The target was CueR, an HTH-type transcriptional regulator from Bacillus subtilis, with this sequence: MVGRDIDGAETYRISELAALAGVTKRTVDYYTNLGLLTPARSCSNYRYYDENALKRLIFIVDCKKQRLALSDIKDRLENQFPSSAKLDDEIGNLALEIDHMNQNISGILHRFERLKPEDRDKLKSKLPPEKLAVFQSFMLLLS

The starting design was a minibinder of 63 residues: SPFSAEEIKRAVDKAIEIIERVARIKDNEGLGGISPEIRRQARFLARRVAEIFEISYDREPLQ

Computed backbone of the complex, before any changes:
């Protein structure tokens, strides 16, 4: 039976993970010892894997079907599943960009009370319906 | 100096680019990805951009 962690996310024992990916337990153990898979939790003599480990394993299996060498598989895993430290840096930079842009846009909105009708017409021409449609699709993805 | 339509367009274009980047990042709580706080800030930015579109498109009835 597939287990769950504290947050309700699914966890797998090694045999369950292997079955889901269509490989042997020996193969899962091999990739774990190589550092390509990391157990989410280790409790006594049992290893548990999470959904991210399943995604990584499926990706490795697909790479093996393409006859990629182990070094190539490692490189592709790093690209597909970046390290948390690098991801934290990228997210931090994005947070700063958002904060700066919120200040900029808020300043623009504060000045809108003084827009002349002619300036509003110019703005409308520079923000066409196609741009609005694209923006609305991103808003839906954010929600 | 006067606030220009071109200046507003550049700011909106940049804001939409940032919103797209956030919208495309996988939301994996506790496993990497965008935090709830960053997503909240991006939604706030999106509402502000939406207000710019609304002001631009709103017709001024009987003035």
């Amino acid at each position: 039976m597939v287990g769950r962690d504290i947050d309700g996310a699914e966890t797998y024992r090694i045999s369950e993970l292997a079955a889901l990916a269509g490989v042997t337990k020996r193969t899962v153990d091999y990739y774990t010892n190589l550092g390509l898979l990391t157990p989410a939790r280790s409790c006594s003599n049992y290893r548990y894997y999470d959904e991210n480990a399943l995604k990584r394993l499926i990706f490795i299996v697909d790479c093996k079907k393409q006859r990629l060498a182990l070094s190539d598989i490692k490189d592709r895993l790093e690209n597909q599943f970046p390290s948390s430290a690098k991801l934290d840096d990228e997210i931090g930079n994005l947070a700063l960009e958002i904060d700066h842009m919120n200040q900029n846009i808020s300043g623009i909105l504060h000045r809108f009370e003084r827009l002349k009708p002619e300036d509003r017409d110019k703005l409308k021409s520079k923000l066409p319906p196609e741009k609005l449609a694209v923006f609305q699709s991103f808003m839906l993805l954010l929600s | 100096s006067p606030f220009s339509a071109e200046e507003i367009k550049r700011a909106v274009d940049k804001a939409i680019e940032i919103i797209e980047r956030v919208a495309r990042i996988k939301d994996n709580e506790g496993l990497g990805g965008i935090s709830p706080e960053i997503r909240r800030q991006a939604r706030f930015l999106a509402r502000r951009v939406a207000e710019i579109f609304e002001i631009s498109y709103d017709r001024e009835p009987l003035q």

Let's begin with the site. The binder laid two helices against a largely helical surface of CueR. One stretch of the target offered the hydrophobic side chains of L94, M101, I105, I108 and F112, and another offered L123, L127, L132, F135, F138 and L142. Among them sat the target's charged E97, K126 and K131, which formed salt bridges with the binder's first helix.

All the structures and binding outcomes you'll meet here were predicted by computer, and none was measured. Each mutant was built on the best design so far, which I'll call the current lead, and compared with it.

## Mutant 1: E60W

E60W was predicted to be neutral. In the binder's tail, the glutamate had no steady partner, whereas tryptophan reached the target's L132 and F135. Elsewhere, the salt bridge from binder K14 to target E97 disappeared, so gains and losses may have cancelled. The starting design remained the current lead.

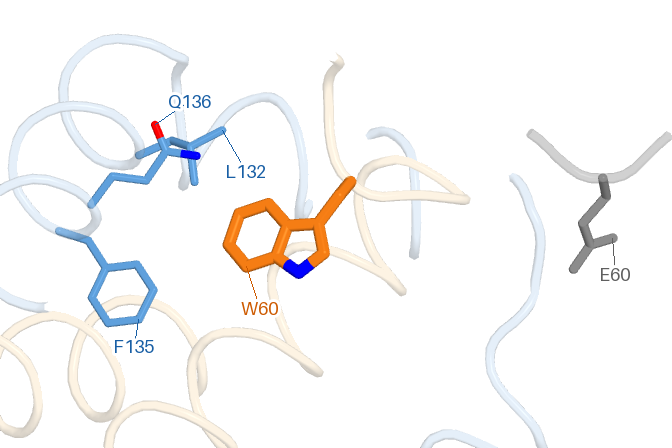
E60W near target L132, F135 and Q136, with the old binder laid onto the new pose; in close-ups the old side chain is gray, the new one orange and target residues blue. Each close-up shows one of several predicted models, with close polar atoms joined by dashes; the text counts only contacts that most of the models share.

## Mutant 2: I19L/I34L

With I19L/I34L, computed binding stayed about level. In the first helix, L19 kept the isoleucine's contact with target F135 and exchanged L142 for F138. In the binder's connecting loop, position 34 lost its hold on target I91. Both substitutions changed the branching of a hydrophobic side chain while preserving its size, and the pair was set aside.

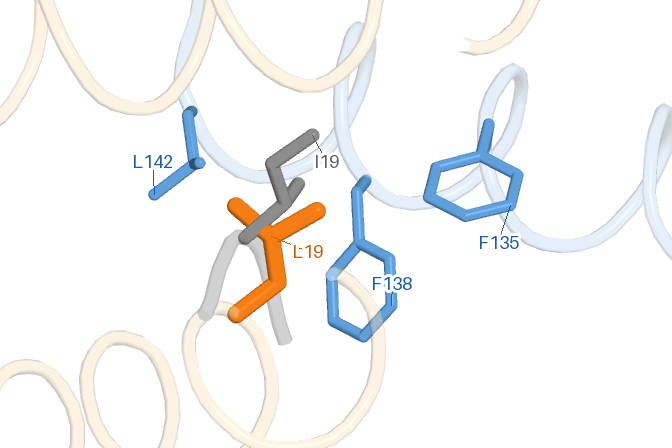
I19L with target F135, F138 and L142.

## Mutant 3: R24Y/I25F/F44N

R24Y/I25F/F44N ranked alongside the current lead and was not kept. Neither arginine nor tyrosine at binder position 24 engaged the target steadily. The larger F25 lay against target I91 and L94, where isoleucine had only grazed L94, while the smaller N44 nearly let go of target N102. So more contact in one place came with less in another.

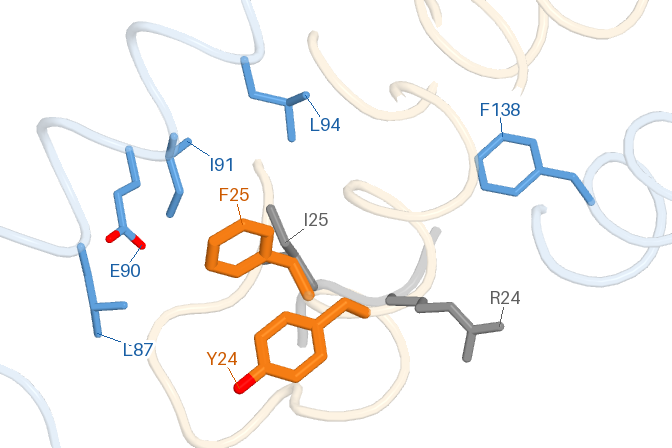
I25F and R24Y with target L87, E90, I91, L94 and F138.

## Mutant 4: I8T/F44L

I8T/F44L was computed to be strongly unfavorable. The binder's I8 had nestled among target I108, F112 and L123, and the smaller, more polar threonine retained only L123. L44 still met target N102, but the salt bridge from binder D13 to target K131 was lost. It is tempting to blame the threonine, yet a double mutant can't tell us which substitution was responsible.

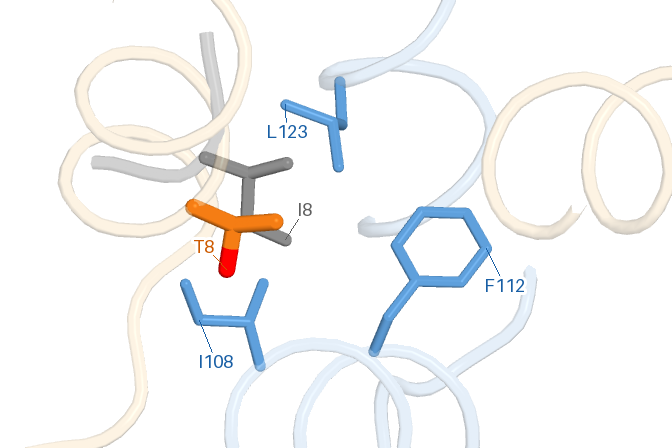
I8T with target I108, F112 and L123.

## Mutant 5: I8T/E20S/F53L

Computed binding went up with I8T/E20S/F53L, and this became the current lead. T8 again reached only target L123, and S20 gave up most of the glutamate's contact with target F138. In the second helix, L53 kept the same target partners as phenylalanine: L127, K131, L132 and F135.

Those local contacts don't explain the gain. The binder may have settled differently, since its F3, K9 and V12 picked up target L123, L127 and F135, respectively. Notice that I8T had now appeared in both a lower-ranked and a higher-ranked mutant, so the accompanying substitutions mattered.

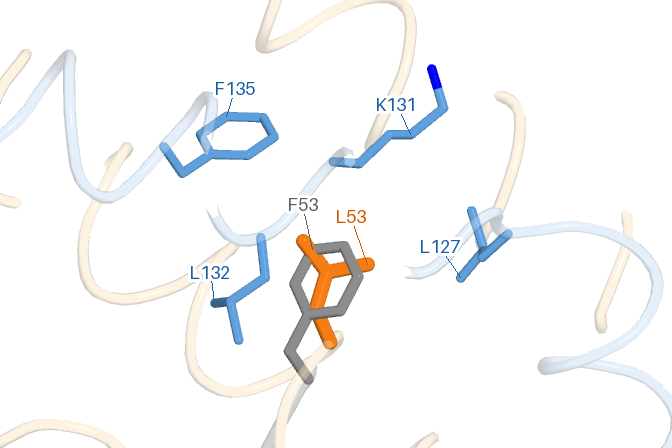
F53L with target L127, K131, L132 and F135.

## Mutant 6: K9Q

K9Q made no appreciable difference to computed binding. Like lysine, glutamine lay along target K126 and L127, and its amide added a hydrogen bond to the K126 backbone. Meanwhile, binder F3 came away from target F112, L115 and D119, which may have offset the new bond. Lysine stayed.

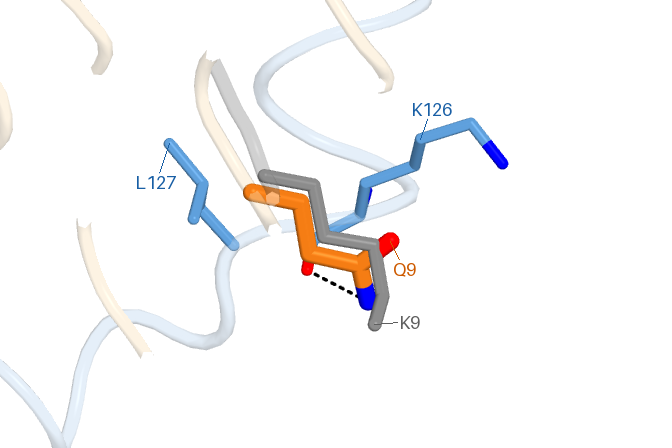
K9Q with target K126 and L127.

## Mutant 7: I16E/A50I

I16E/A50I was predicted to be beneficial, and both substitutions were carried forward. In the first helix, I16 had rested on target F135. Glutamate kept that contact, extended to V134 and F138, and formed a salt bridge with target K131. In the second helix, A50 had only brushed the target, whereas isoleucine sat against its L132, F135 and Q136.

Why might a charge suit so hydrophobic a patch? Glutamate can lay its methylene groups along nonpolar neighbors while its carboxylate reaches a lysine. Isoleucine, for its part, plausibly filled space that alanine had left open. They arrived together, so neither gets the credit alone.

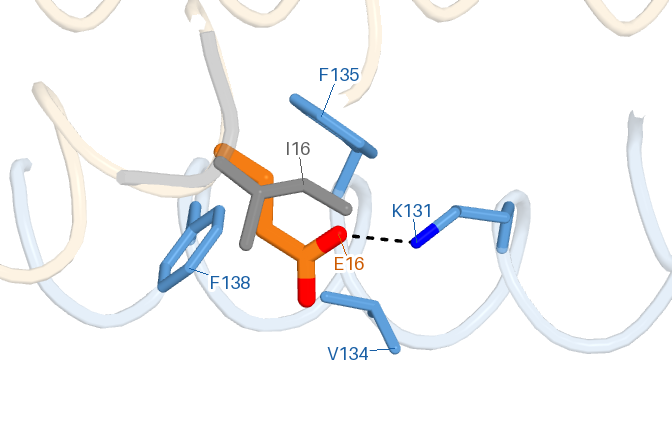
I16E with target K131, V134, F135 and F138.

## Mutant 8: E6Y/T8W/K26W

Computed binding went down sharply with E6Y/T8W/K26W. All three lay in the first helix. Y6 lost the glutamate's salt bridge to target K126 and found no steady replacement. W26 touched target L142 but gave up the lysine's hydrogen bond to the L141 backbone. W8 added target F112 and L127 to the threonine's I108 and L123, while binder F3 lost F112, L115 and D119. Perhaps tryptophan crowded F3 out, or perhaps the lost polar contacts mattered more.

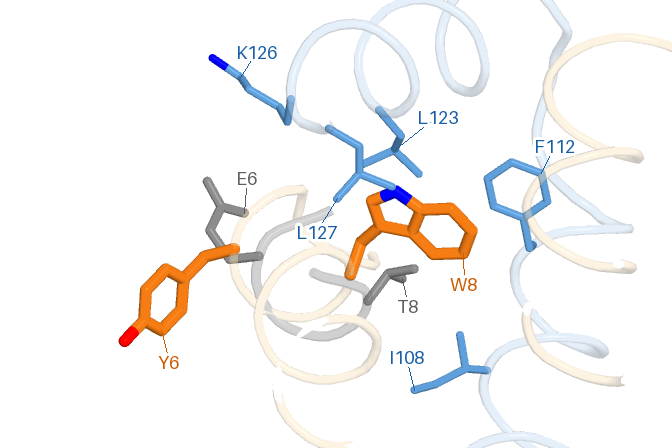
T8W and E6Y with target I108, F112, L123, K126 and L127.

## Mutant 9: A5W/R47M

A5W/R47M ranked lower than the current lead. The binder's small A5 had fitted against target K122 and K126. Tryptophan lay against L123, K126 and L127 instead, and the neighboring binder E6 lost its salt bridge to K126. In the second helix, M47 kept little of the arginine's contact with target M139. Bulk at position 5 may have disturbed the start of the helix, though its effect wasn't isolated.

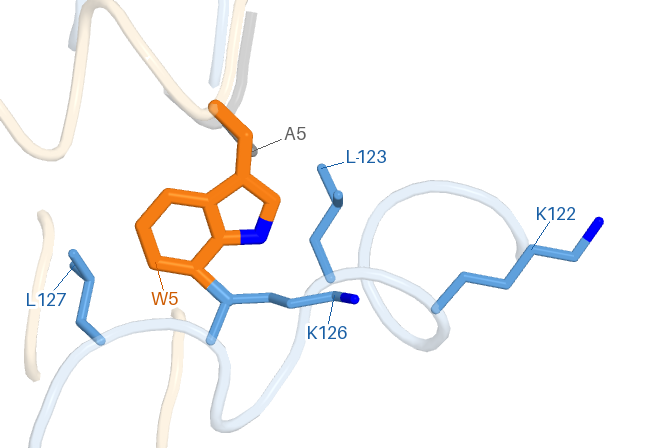
A5W with target K122, L123, K126 and L127.

## Mutant 10: L53F

L53F, a return to the starting residue, was computed to be neutral. Both side chains met target L127, K131 and L132, suggesting that this patch accepted either an aliphatic or an aromatic group. The current lead kept its leucine.

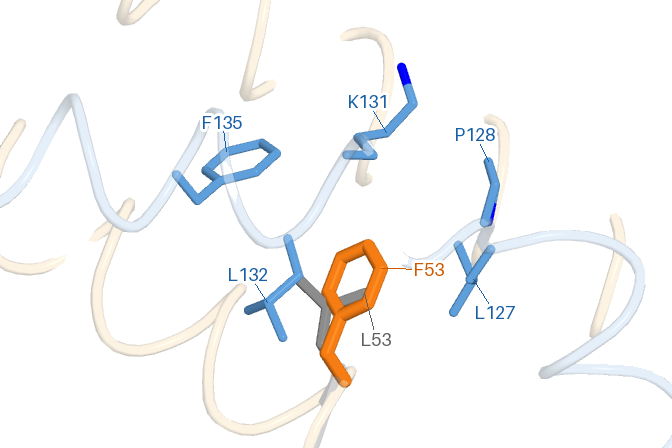
L53F with target L127, P128, K131, L132 and F135.

## Mutant 11: R43W

R43W left the ranking essentially unchanged and was not adopted. From the second helix, arginine had already covered M139, L142 and S143 at the target's C terminus. Tryptophan did likewise and added a hydrogen bond to the M139 backbone, while binder A46 lost touch with M139. The ring apparently did much the same job as arginine's long side chain.

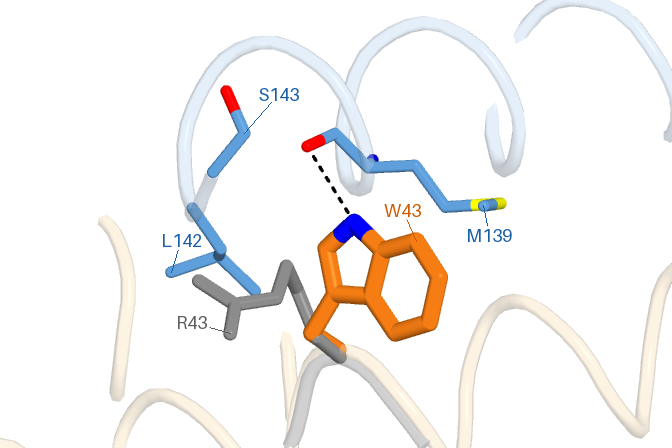
R43W with target M139, L142 and S143.

## Mutant 12: E6W/S56L

For E6W/S56L, the prediction was neither favorable nor unfavorable. W6 stayed against target K126 but could not form the glutamate's salt bridge. Near the end of the second helix, serine had contacted only target L123, and leucine spread across R120, L123, K124 and L127. Added packing may have balanced lost charge pairing, and the current lead stood.

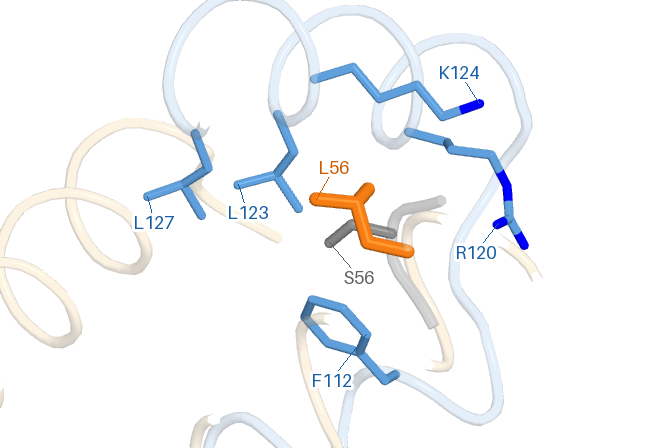
S56L with target F112, R120, L123, K124 and L127.

## Mutant 13: S56D

S56D was predicted to be slightly deleterious. Aspartate lost the serine's contact with target L123 and only skimmed D121 and K124. Binder F3 also withdrew from L123. Serine and leucine had both sat against that nonpolar residue, so a reasonable inference is that a carboxylate was less comfortable there, particularly with the target's acidic D121 nearby.

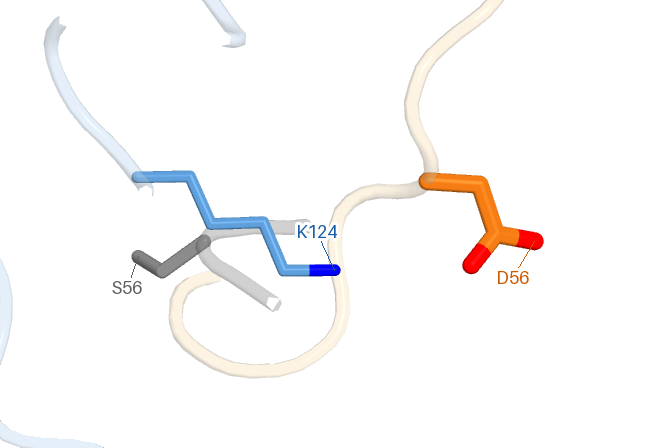
S56D near target K124, with the old binder laid onto the new pose.

## Mutant 14: S20E/F44H

Computed binding held steady with S20E/F44H, and neither substitution was retained. The restored glutamate regained contact with target F138, while H44 made only a glancing approach to target N102, where phenylalanine had rested. Unless the two effects cancelled, serine at binder position 20 was not essential.

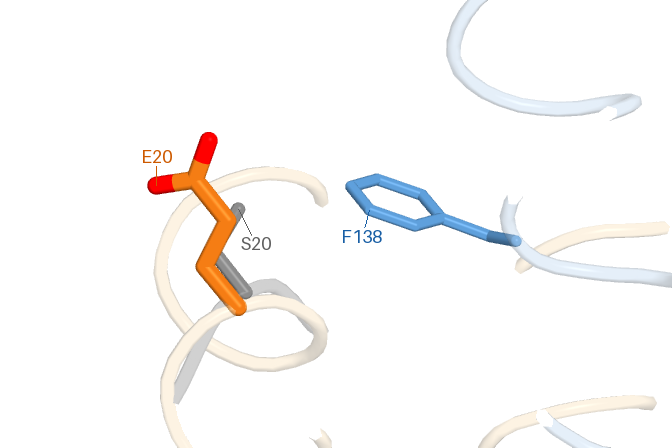
S20E with target F138.

## Mutant 15: I19L

I19L ranked slightly higher and became the current lead. Leucine touched the same target residues as isoleucine, F135 and F138. The new contacts lay elsewhere: binder A15 met target F135, and binder R24 reached target Q80 and hydrogen-bonded to the backbone of N79. Different branching may have let the first helix seat a little better. Recall that I19L had been part of a neutral mutant earlier, but that was alongside I34L and in a different background.

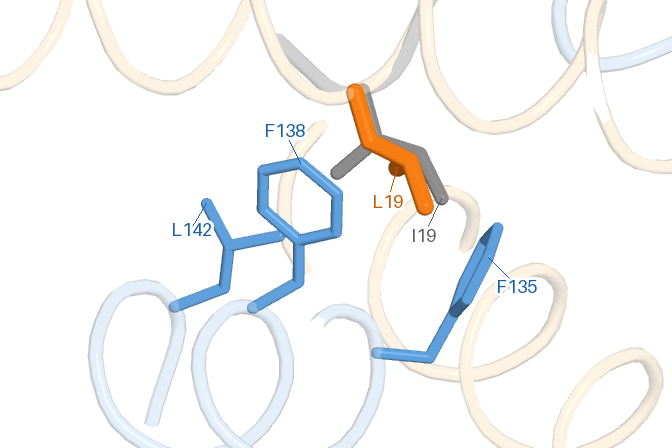
I19L with target F135, F138 and L142.

## Mutant 16: L53F

On this new background, L53F was predicted to have little effect. The ring added target F135 to the leucine's L127, K131 and L132, while the binder's E6 and K9 lost packing against target K126 and L127, respectively. With no net gain, leucine remained.

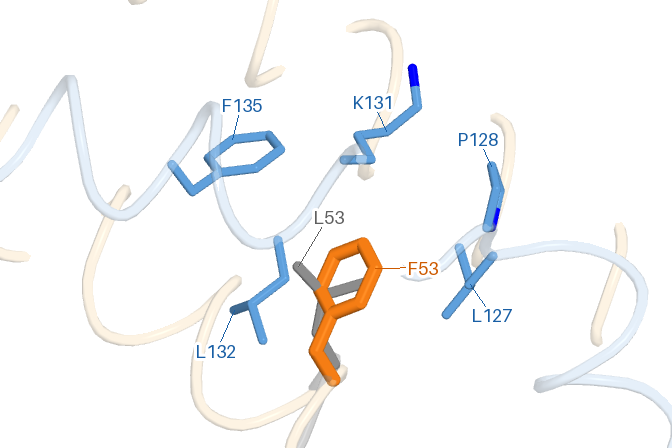
L53F with target L127, P128, K131, L132 and F135.

## Mutant 17: E29D/L53F

E29D/L53F ranked about even with the current lead and did not replace it. At the end of the first helix, the shorter aspartate lost the glutamate's contact with target L87, which binder L31 picked up. F53 had the same target partners as leucine, again suggesting tolerance for either side chain.

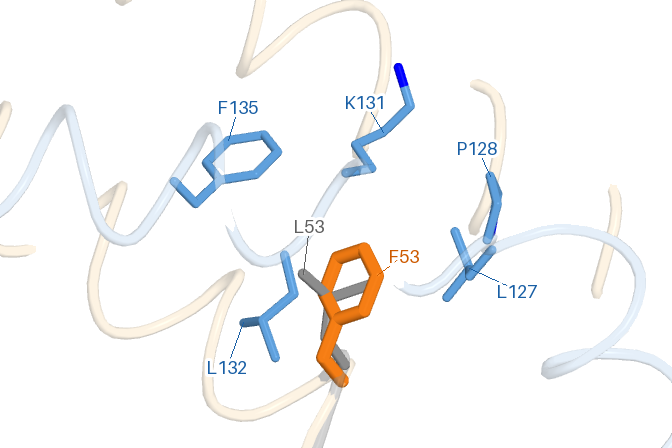
L53F with target L127, P128, K131, L132 and F135.

## The overall picture

The best design was mutant 15, which carried I8T/I16E/I19L/E20S/A50I/F53L. It ranked far higher than the starting design, and its interface was predicted with confidence.

Here is its sequence: SPFSAEETKRAVDKAEEILSRVARIKDNEGLGGISPEIRRQARFLARRVIEILEISYDREPLQ

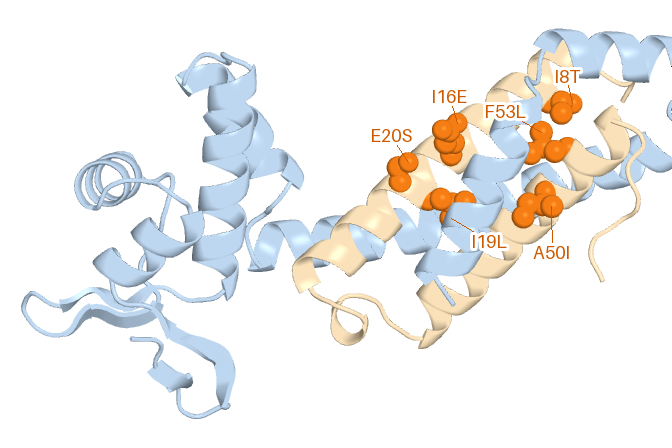
The whole final complex, with the target in pale blue, the binder in pale orange and the side chains that differ from the start as orange spheres.

So what did this target want from a binder? The predictions favored hydrophobic coverage from both helices. The binder's V12, A15, L19, V49 and I50 gathered around target F135, and either leucine or phenylalanine at position 53 covered target L127 and L132. Along the other stretch, binder I18, V22, L45 and I52 covered the target from L94 to F112, while F3 tucked against its F112, L115 and L123.

Around that core, the favored design paired charges: binder E6 with target K126, E7 with R111, D13 and E16 with K131, K14 and R21 with E97, and R24 with E90. Glutamate at 16 and isoleucine at 50 were favored as a pair, and T8, S20 and L53 as a group. Leucine at 19 gave a slight predicted gain on its own.

The predictions argued mildly against aspartate at binder position 56, and more firmly against combinations that put tryptophan at 5 or 8, or that joined I8T to F44L. Tryptophan at 43 or 60 added contacts without raising computed binding. Overall, they favored moderately sized hydrophobic side chains around the target's F135, with complementary charges alongside.